# Minibinder mutants against a Cupriavidus DUF2796 protein

The target is a DUF2796 domain-containing protein from Cupriavidus.

Target sequence: MYSLLPRLLSAIALVATTLAGHAHAAEPHVHGQATLDVAVEGPVLSIALASPLDNVFGFERLPRTDAERAKVRQATATLRDGAALFRPSPEADCRLEAAQVHFGKLHHGLTGEGEAPHGQPQAGHQHADLDADYRFRCARPEALRSLEVRVFRLFPGVSRIAAQLAAETRQSGATLTPAQPRLRW

Starting binder: QDDDENPSIEAFLRFILIFVRRMRRALRRSGDPSAEAAIRILEILEIFLESMLSFLSERRRRSQ

This is the structural model for those sequences.
Amino acid sequence: MYSLLPRLLSAIALVATTLAGHAHAAEPHVHGQATLDVAVEGPVLSIALASPLDNVFGFERLPRTDAERAKVRQATATLRDGAALFRPSPEADCRLEAAQVHFGKLHHGLTGEGEAPHGQPQAGHQHADLDADYRFRCARPEALRSLEVRVFRLFPGVSRIAAQLAAETRQSGATLTPAQPRLRW
Amino acid sequence: QDDDENPSIEAFLRFILIFVRRMRRALRRSGDPSAEAAIRILEILEIFLESMLSFLSERRRRSQ
Repeated sequence: MYSLLPRLLSAIALVATTLAGHAHAAEPHVHGQATLDVAVEGPVLSIALASPLDNVFGFERLPRTDAERAKVRQATATLRDGAALFRPSPEADCRLEAAQVHFGKLHHGLTGEGEAPHGQPQAGHQHADLDADYRFRCARPEALRSLEVRVFRLFPGVSRIAAQLAAETRQSGATLTPAQPRLRW
Repeated sequence: QDDDENPSIEAFLRFILIFVRRMRRALRRSGDPSAEAAIRILEILEIFLESMLSFLSERRRRSQ
């Protein structure tokens, strides 16, 4: 009654853990850094942003003060406004169809959505990440050649974005910064 | 940019990395407790792919 899939996945996991231990440069939770996956599939432009919460709130816990609660509300509203964060080539005539923001472990505490956490109070320092997913539909996808990323302006805590692009004609990676905020293809 | 359709190991790994991340994010949003093991496996695979891409990208840059 064996399945090869669990054994294969376990072997892959062991190798990945060993390599990750030796290749510190691939650590996914670095304050000031975020990742951006951009995929173009026909008329659909999909954008996936991942970031430590510190980059957008200045902390990685539930808010304790009215000022912190206001910052969470404002940042959340900004994160949901995908058209303010991302500008595809104007010639492609892209319109935002969907935006979804998930605050990981803190999602329920920040939004009231999902299951309430069970168990012990968080008594110490913790790390938390957000995932924000956006879908644009473009009337002229053949004219889609660039994406201007305005995350740096709206969230100054983000200083670098590791971007990956997958499109039918090109796959690439780039590091974006406030001085170089445009992904081109 | 002479042949944008010419695949490479780097391009293939990028495609897989994006797919792996999409799956992990979808499973996380579902909130399904039975998906926790799958999410962890995808996280580990994600780290491996990121490391490989970083290595290949640096090697290619140095050869140019």

All structures and binding changes here are computed predictions, and none is confirmed by measurement.

## Helix 1 and the target's D131 region

The binder mutant A11L/R25K is a predicted loss for binding. Originally, A11 rests against the target's Q171, while R25 forms salt bridges to the target's D131 and D133 and hydrogen bonds to the nearby backbone. The mutant cannot be placed reliably. Lysine offers fewer hydrogen-bond donors than arginine, but either mutation could be responsible.

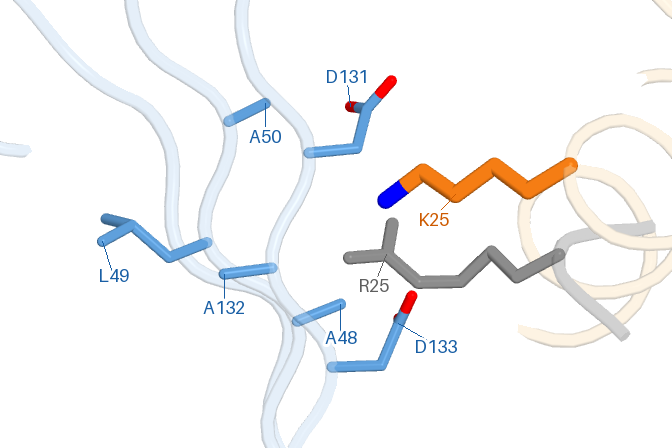
R25K near target D131 and D133, with the old side chain gray, the new one orange and target residues blue. Dashes in these pictures mark polar contacts in a single prediction; some don't hold up in repeat predictions, and the text doesn't count them.

Following R25K/R28E, the binder is predicted to bind more weakly. R28 normally lies against the target's H102 and pairs with its D131. No dependable binding mode emerges. Glutamate could repel the aspartate, though its effect is inseparable from that of R25K.

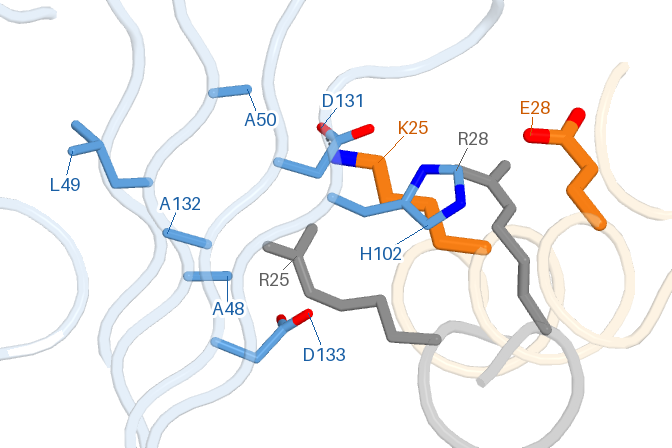
R25K/R28E near target H102, D131 and D133.

## The helix 2 contact

With I47V/F48A, the binder's modelled hold is essentially unchanged. Valine gives up the marginal contact of I47 with the target's A20. F48 covers the target's V15, A16 and L19, whereas alanine reaches only A16. This hydrophobic patch seems to contribute little, and the starting binder remains the working design.

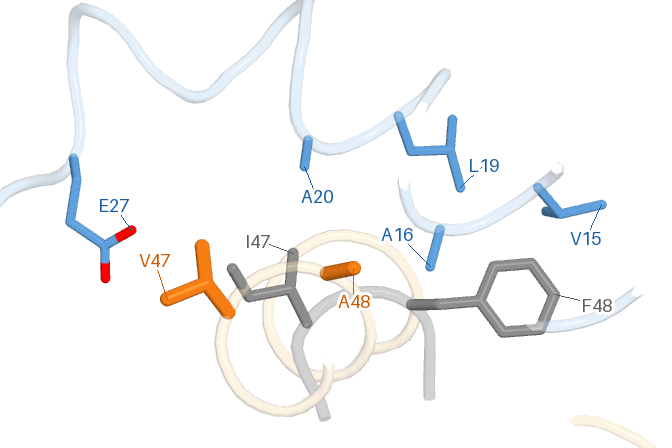
I47V/F48A near target V15, A16, L19 and A20.

## Helix 1 along the target's strands

Due to I18V/R28A, the predicted interaction is undermined. I18 sits against the target's D37, Q164 and A166, and valine may fill that space less well. Alanine also removes the charge that R28 presents to the target's D131. The mutant's placement is too uncertain to separate these effects.

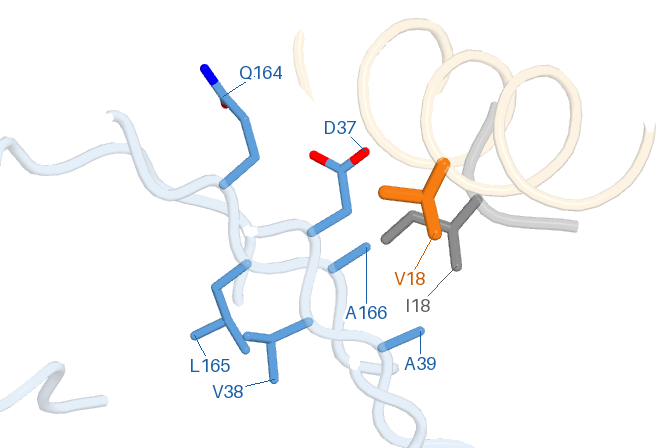
I18V near target D37, Q164 and A166.

A11L/F19Y is a predicted gain for binding and becomes the working design. Where alanine meets only the target's Q171, leucine lies against its A166 and T169 and makes a backbone hydrogen bond to Q171. F19 has no persistent contact, but the tyrosine hydroxyl allows a hydrogen bond to the target's E41. The binder shifts, bringing F15 onto the target's A166 and A167 while R22 loses its salt bridge to E41. Both mutations plausibly help, and A11L is evidently tolerated with this partner.

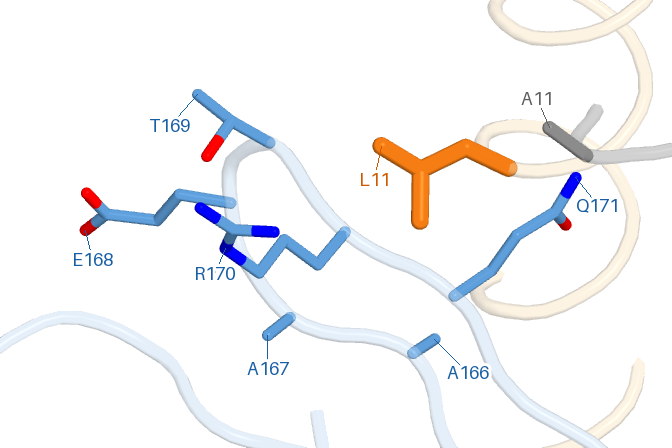
A11L near target A166, T169 and Q171.

Following F15R/A38I/I47A, weaker binding is expected. In the working design, the F15 ring rests on the target's E41, A166 and A167, I47 touches its A20, and binder residue A38 has no lasting contact. The mutant has no well-defined position on the target, so the contacts cannot identify the cause.

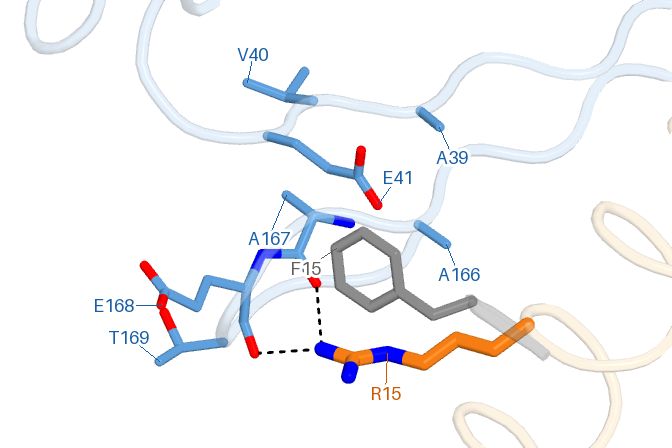
F15R near target E41, A166 and A167.

With R21K/R29L, the predicted hold loosens sharply, and no credible complex results. R21 normally pairs with the target's D37, while R29 bridges its D131 and D133, hydrogen-bonds to Q100 and leans on H102. Leucine cannot supply those polar bonds, and the shorter lysine may reach D37 less well.

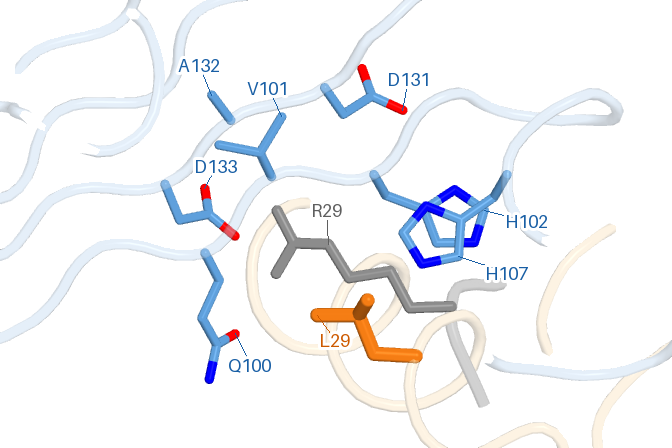
R29L near target Q100, H102, D131 and D133.

Due to R25K/E43Q/L53I, the modelled interaction is reinforced, and all three mutations carry forward. Since the binder's shift, R25 only leans on the target's D131; lysine keeps that contact and adds a salt bridge to D133. R22 also regains its bridge to the target's E41. Binder positions 43 and 53 have no stable target contact before or after, although indirect effects are possible. R25K appeared in weaker mutants earlier, so its value seems to depend on the binding geometry or the accompanying mutations.

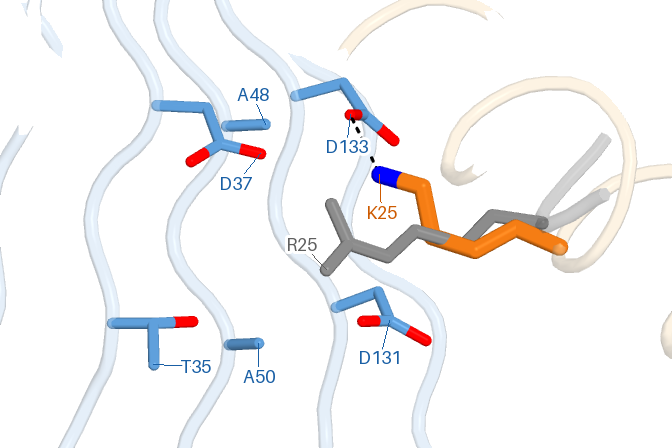
R25K near target D131 and D133.

P7A/K25F is a large predicted loss for binding, and the mutant cannot be positioned with confidence. Phenylalanine cannot replace the salt bridge from K25 to the target's D133 and probably suits this acidic patch poorly. P7 makes no regular contact, but proline may help define the start of helix 1.

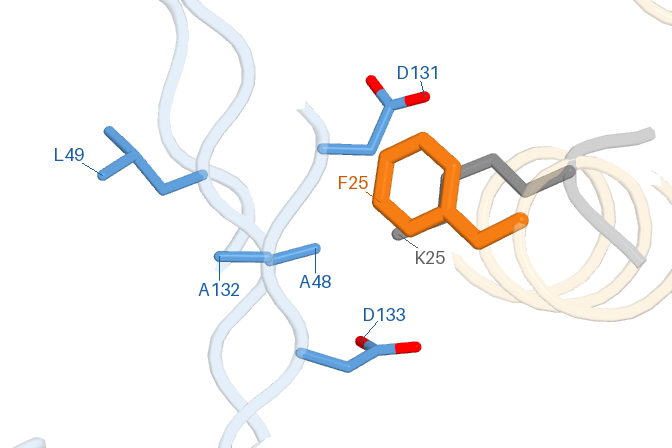
K25F near target D131 and D133.

## The target's Q164–Q171 segment

Following P7N/F15Y, the binder is predicted to bind far more weakly. Position 7 stays clear of the target. Y15 keeps the phenylalanine's contact with the target's A166 but trades E41 and A167 for Q171. The binder moves, and L11 comes off the target's A166 and T169. The added hydroxyl may fit poorly, although proline is again removed and could also matter.

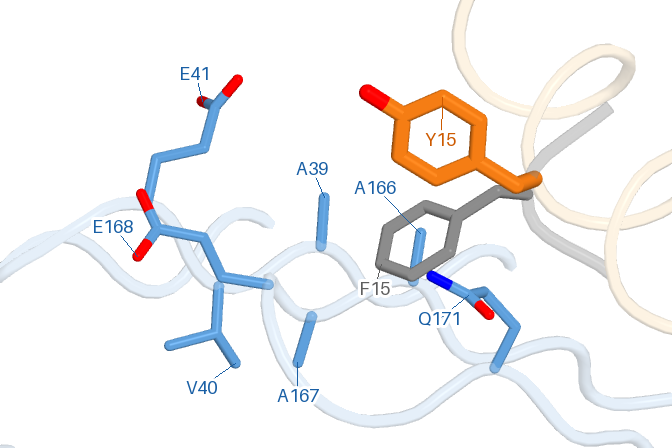
F15Y near target E41, A166, A167 and Q171.

With L11N/L17G, the computed hold loosens. L11 spans the target's A166, A167, T169 and Q171, whereas asparagine retains only Q171, hydrogen-bonding to its backbone. L17 merely grazes the target's Q164, and glycine loses even that. The binder shifts, and F15 leaves the target's E41 and A167. Lost nonpolar packing and a helix destabilized by glycine are both plausible causes.

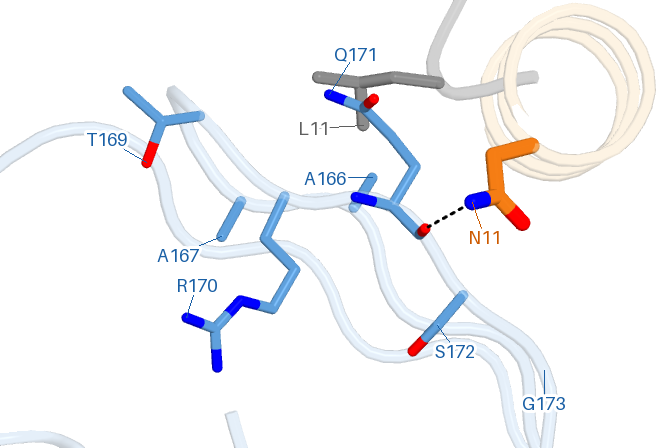
L11N near target A166, A167, T169 and Q171.

## Both ends of helix 1 and its middle

Due to E10L/R29H, the predicted interaction is reinforced, giving a new working design. Leucine rests on the target's Q171, as glutamate did. Histidine gives up the arginine's salt bridge to the target's D133 but contacts and hydrogen-bonds to both H102 and D131. In addition, R14 recovers a hydrogen bond to the target's Q171, and R28 pairs with its D131. A compact polar ring appears to suit position 29, though E10L may share the credit.

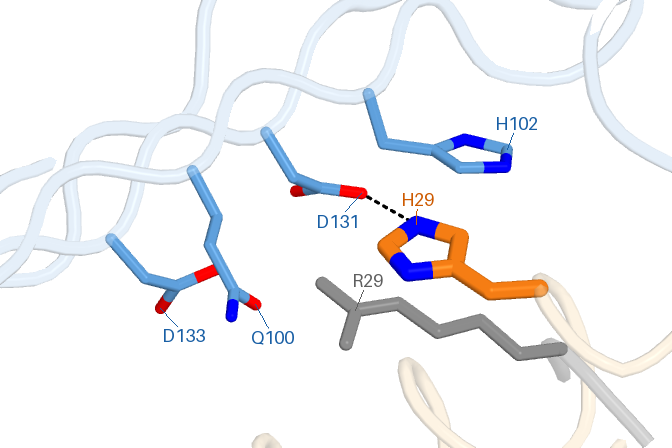
R29H near target H102, D131 and D133.

F15R/I41M is predicted to make little difference to binding and is not retained. Arginine exchanges the ring's packing on the target's E41, A166 and A167 for hydrogen bonds to the backbone of A167 and E168. Binder position 41 stays out of steady contact, and R22 loses its salt bridge. The new bonds may offset the losses, suggesting that F15R alone need not explain the earlier F15R/A38I/I47A result.

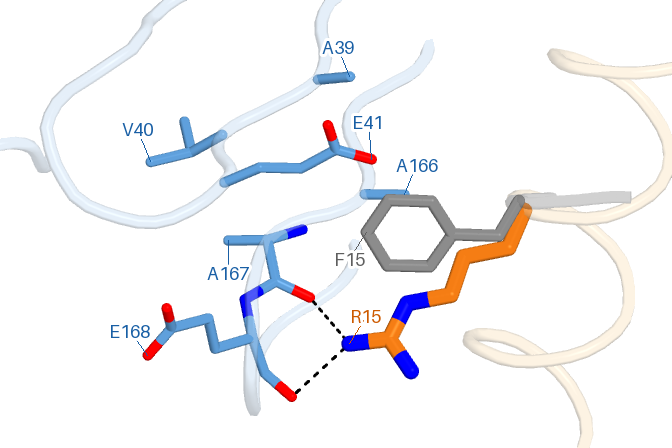
F15R near target E41, A167 and E168.

Following R14Q/R21M, much weaker binding is expected, with no trustworthy arrangement of the complex. R14 normally hydrogen-bonds to the target's Q164 and Q171, which the shorter glutamine may be unable to span. Methionine cannot reproduce the salt bridge from R21 to the target's D37. Either loss could dominate.

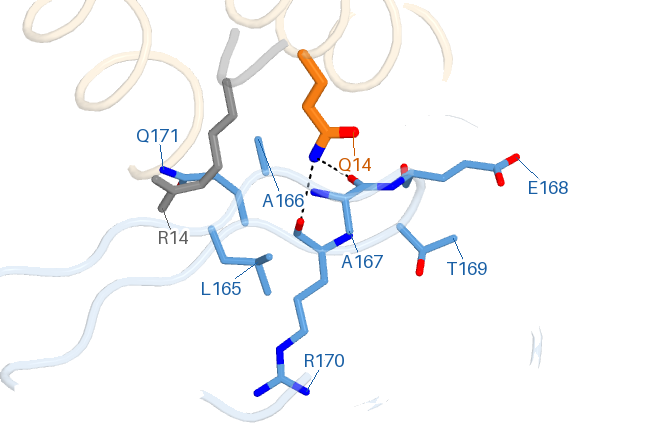
R14Q near target A166, T169 and Q171.

With I18F/H29L, the modelled hold loosens greatly. Phenylalanine keeps the isoleucine's contact with the target's D37 but leaves Q164 for V38, A39 and S46. L29 still touches the target's H102 but loses the histidine's hydrogen bonds. The binder shifts, and R22 switches from the target's E41 to D133. The bulky ring may displace the helix, while leucine again leaves position 29 without polar bonds.

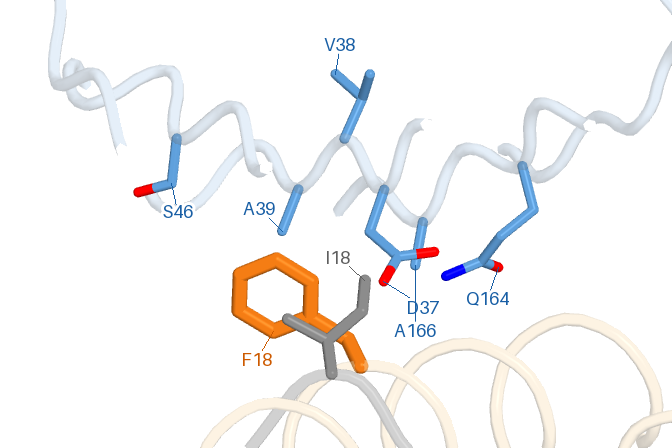
I18F near target D37, V38, A39 and S46.

Due to F15Q/R28V, the predicted interaction is severely undermined. Glutamine replaces the ring's packing with a hydrogen bond to the backbone of the target's A167. Valine loses the R28 salt bridge to the target's D131 and makes no sustained contact. The binder moves, and R14 loses its hydrogen bond to the target's Q164. Because F15R is tolerated in this background, R28V is a reasonable suspect, but it is not tested alone.

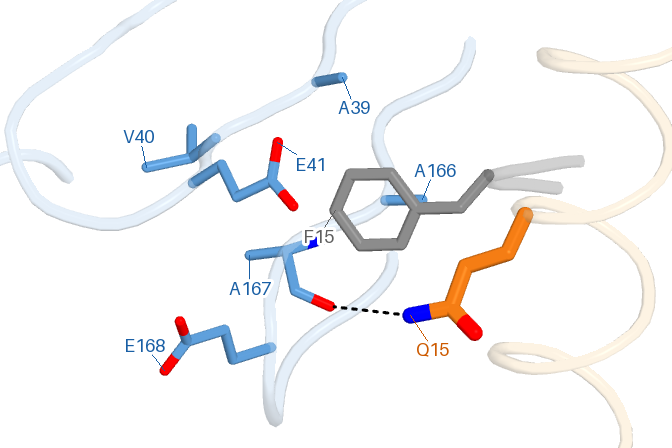
F15Q near target E41, A166 and A167.

## The whole interface

The best design carries E10L/A11L/F19Y/R25K/R29H/E43Q/L53I. It is predicted to bind far better than the starting binder, with a confidently modelled interface.

Final binder: QDDDENPSILLFLRFILIYVRRMRKALRHSGDPSAEAAIRILQILEIFLESMISFLSERRRRSQ

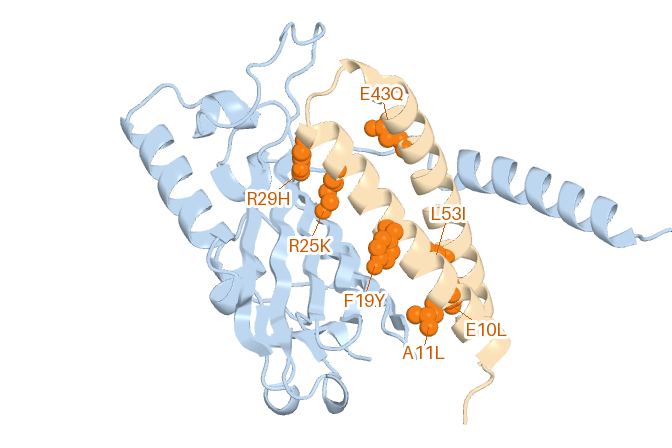
The final complex, with the target pale blue, the binder pale orange and side chains that differ from the start as orange spheres.

The predictions favor an interface carried by binder helix 1, although no mutation is tested in isolation. Near the target's A166–Q171 stretch, they favor leucines at 10 and 11, R14 for hydrogen bonding to Q164 and Q171, and phenylalanine at 15, where arginine can also be tolerated. In the middle, they favor the moderately sized I18, R21 facing the target's D37, and Y19 and R22 facing its E41. At the target's D131, D133 and H102, they favor positive charges at 25 and 28 and a hydrogen-bonding histidine at 29. Helix 2 seems less important.

Changes to avoid, as each appears only in mutants predicted to bind more weakly, are replacing P7, R14, I18, R21 or R28, introducing asparagine at 11, glycine at 17 or tyrosine or glutamine at 15, and presenting nonpolar side chains to the acidic patch from 25 or 29.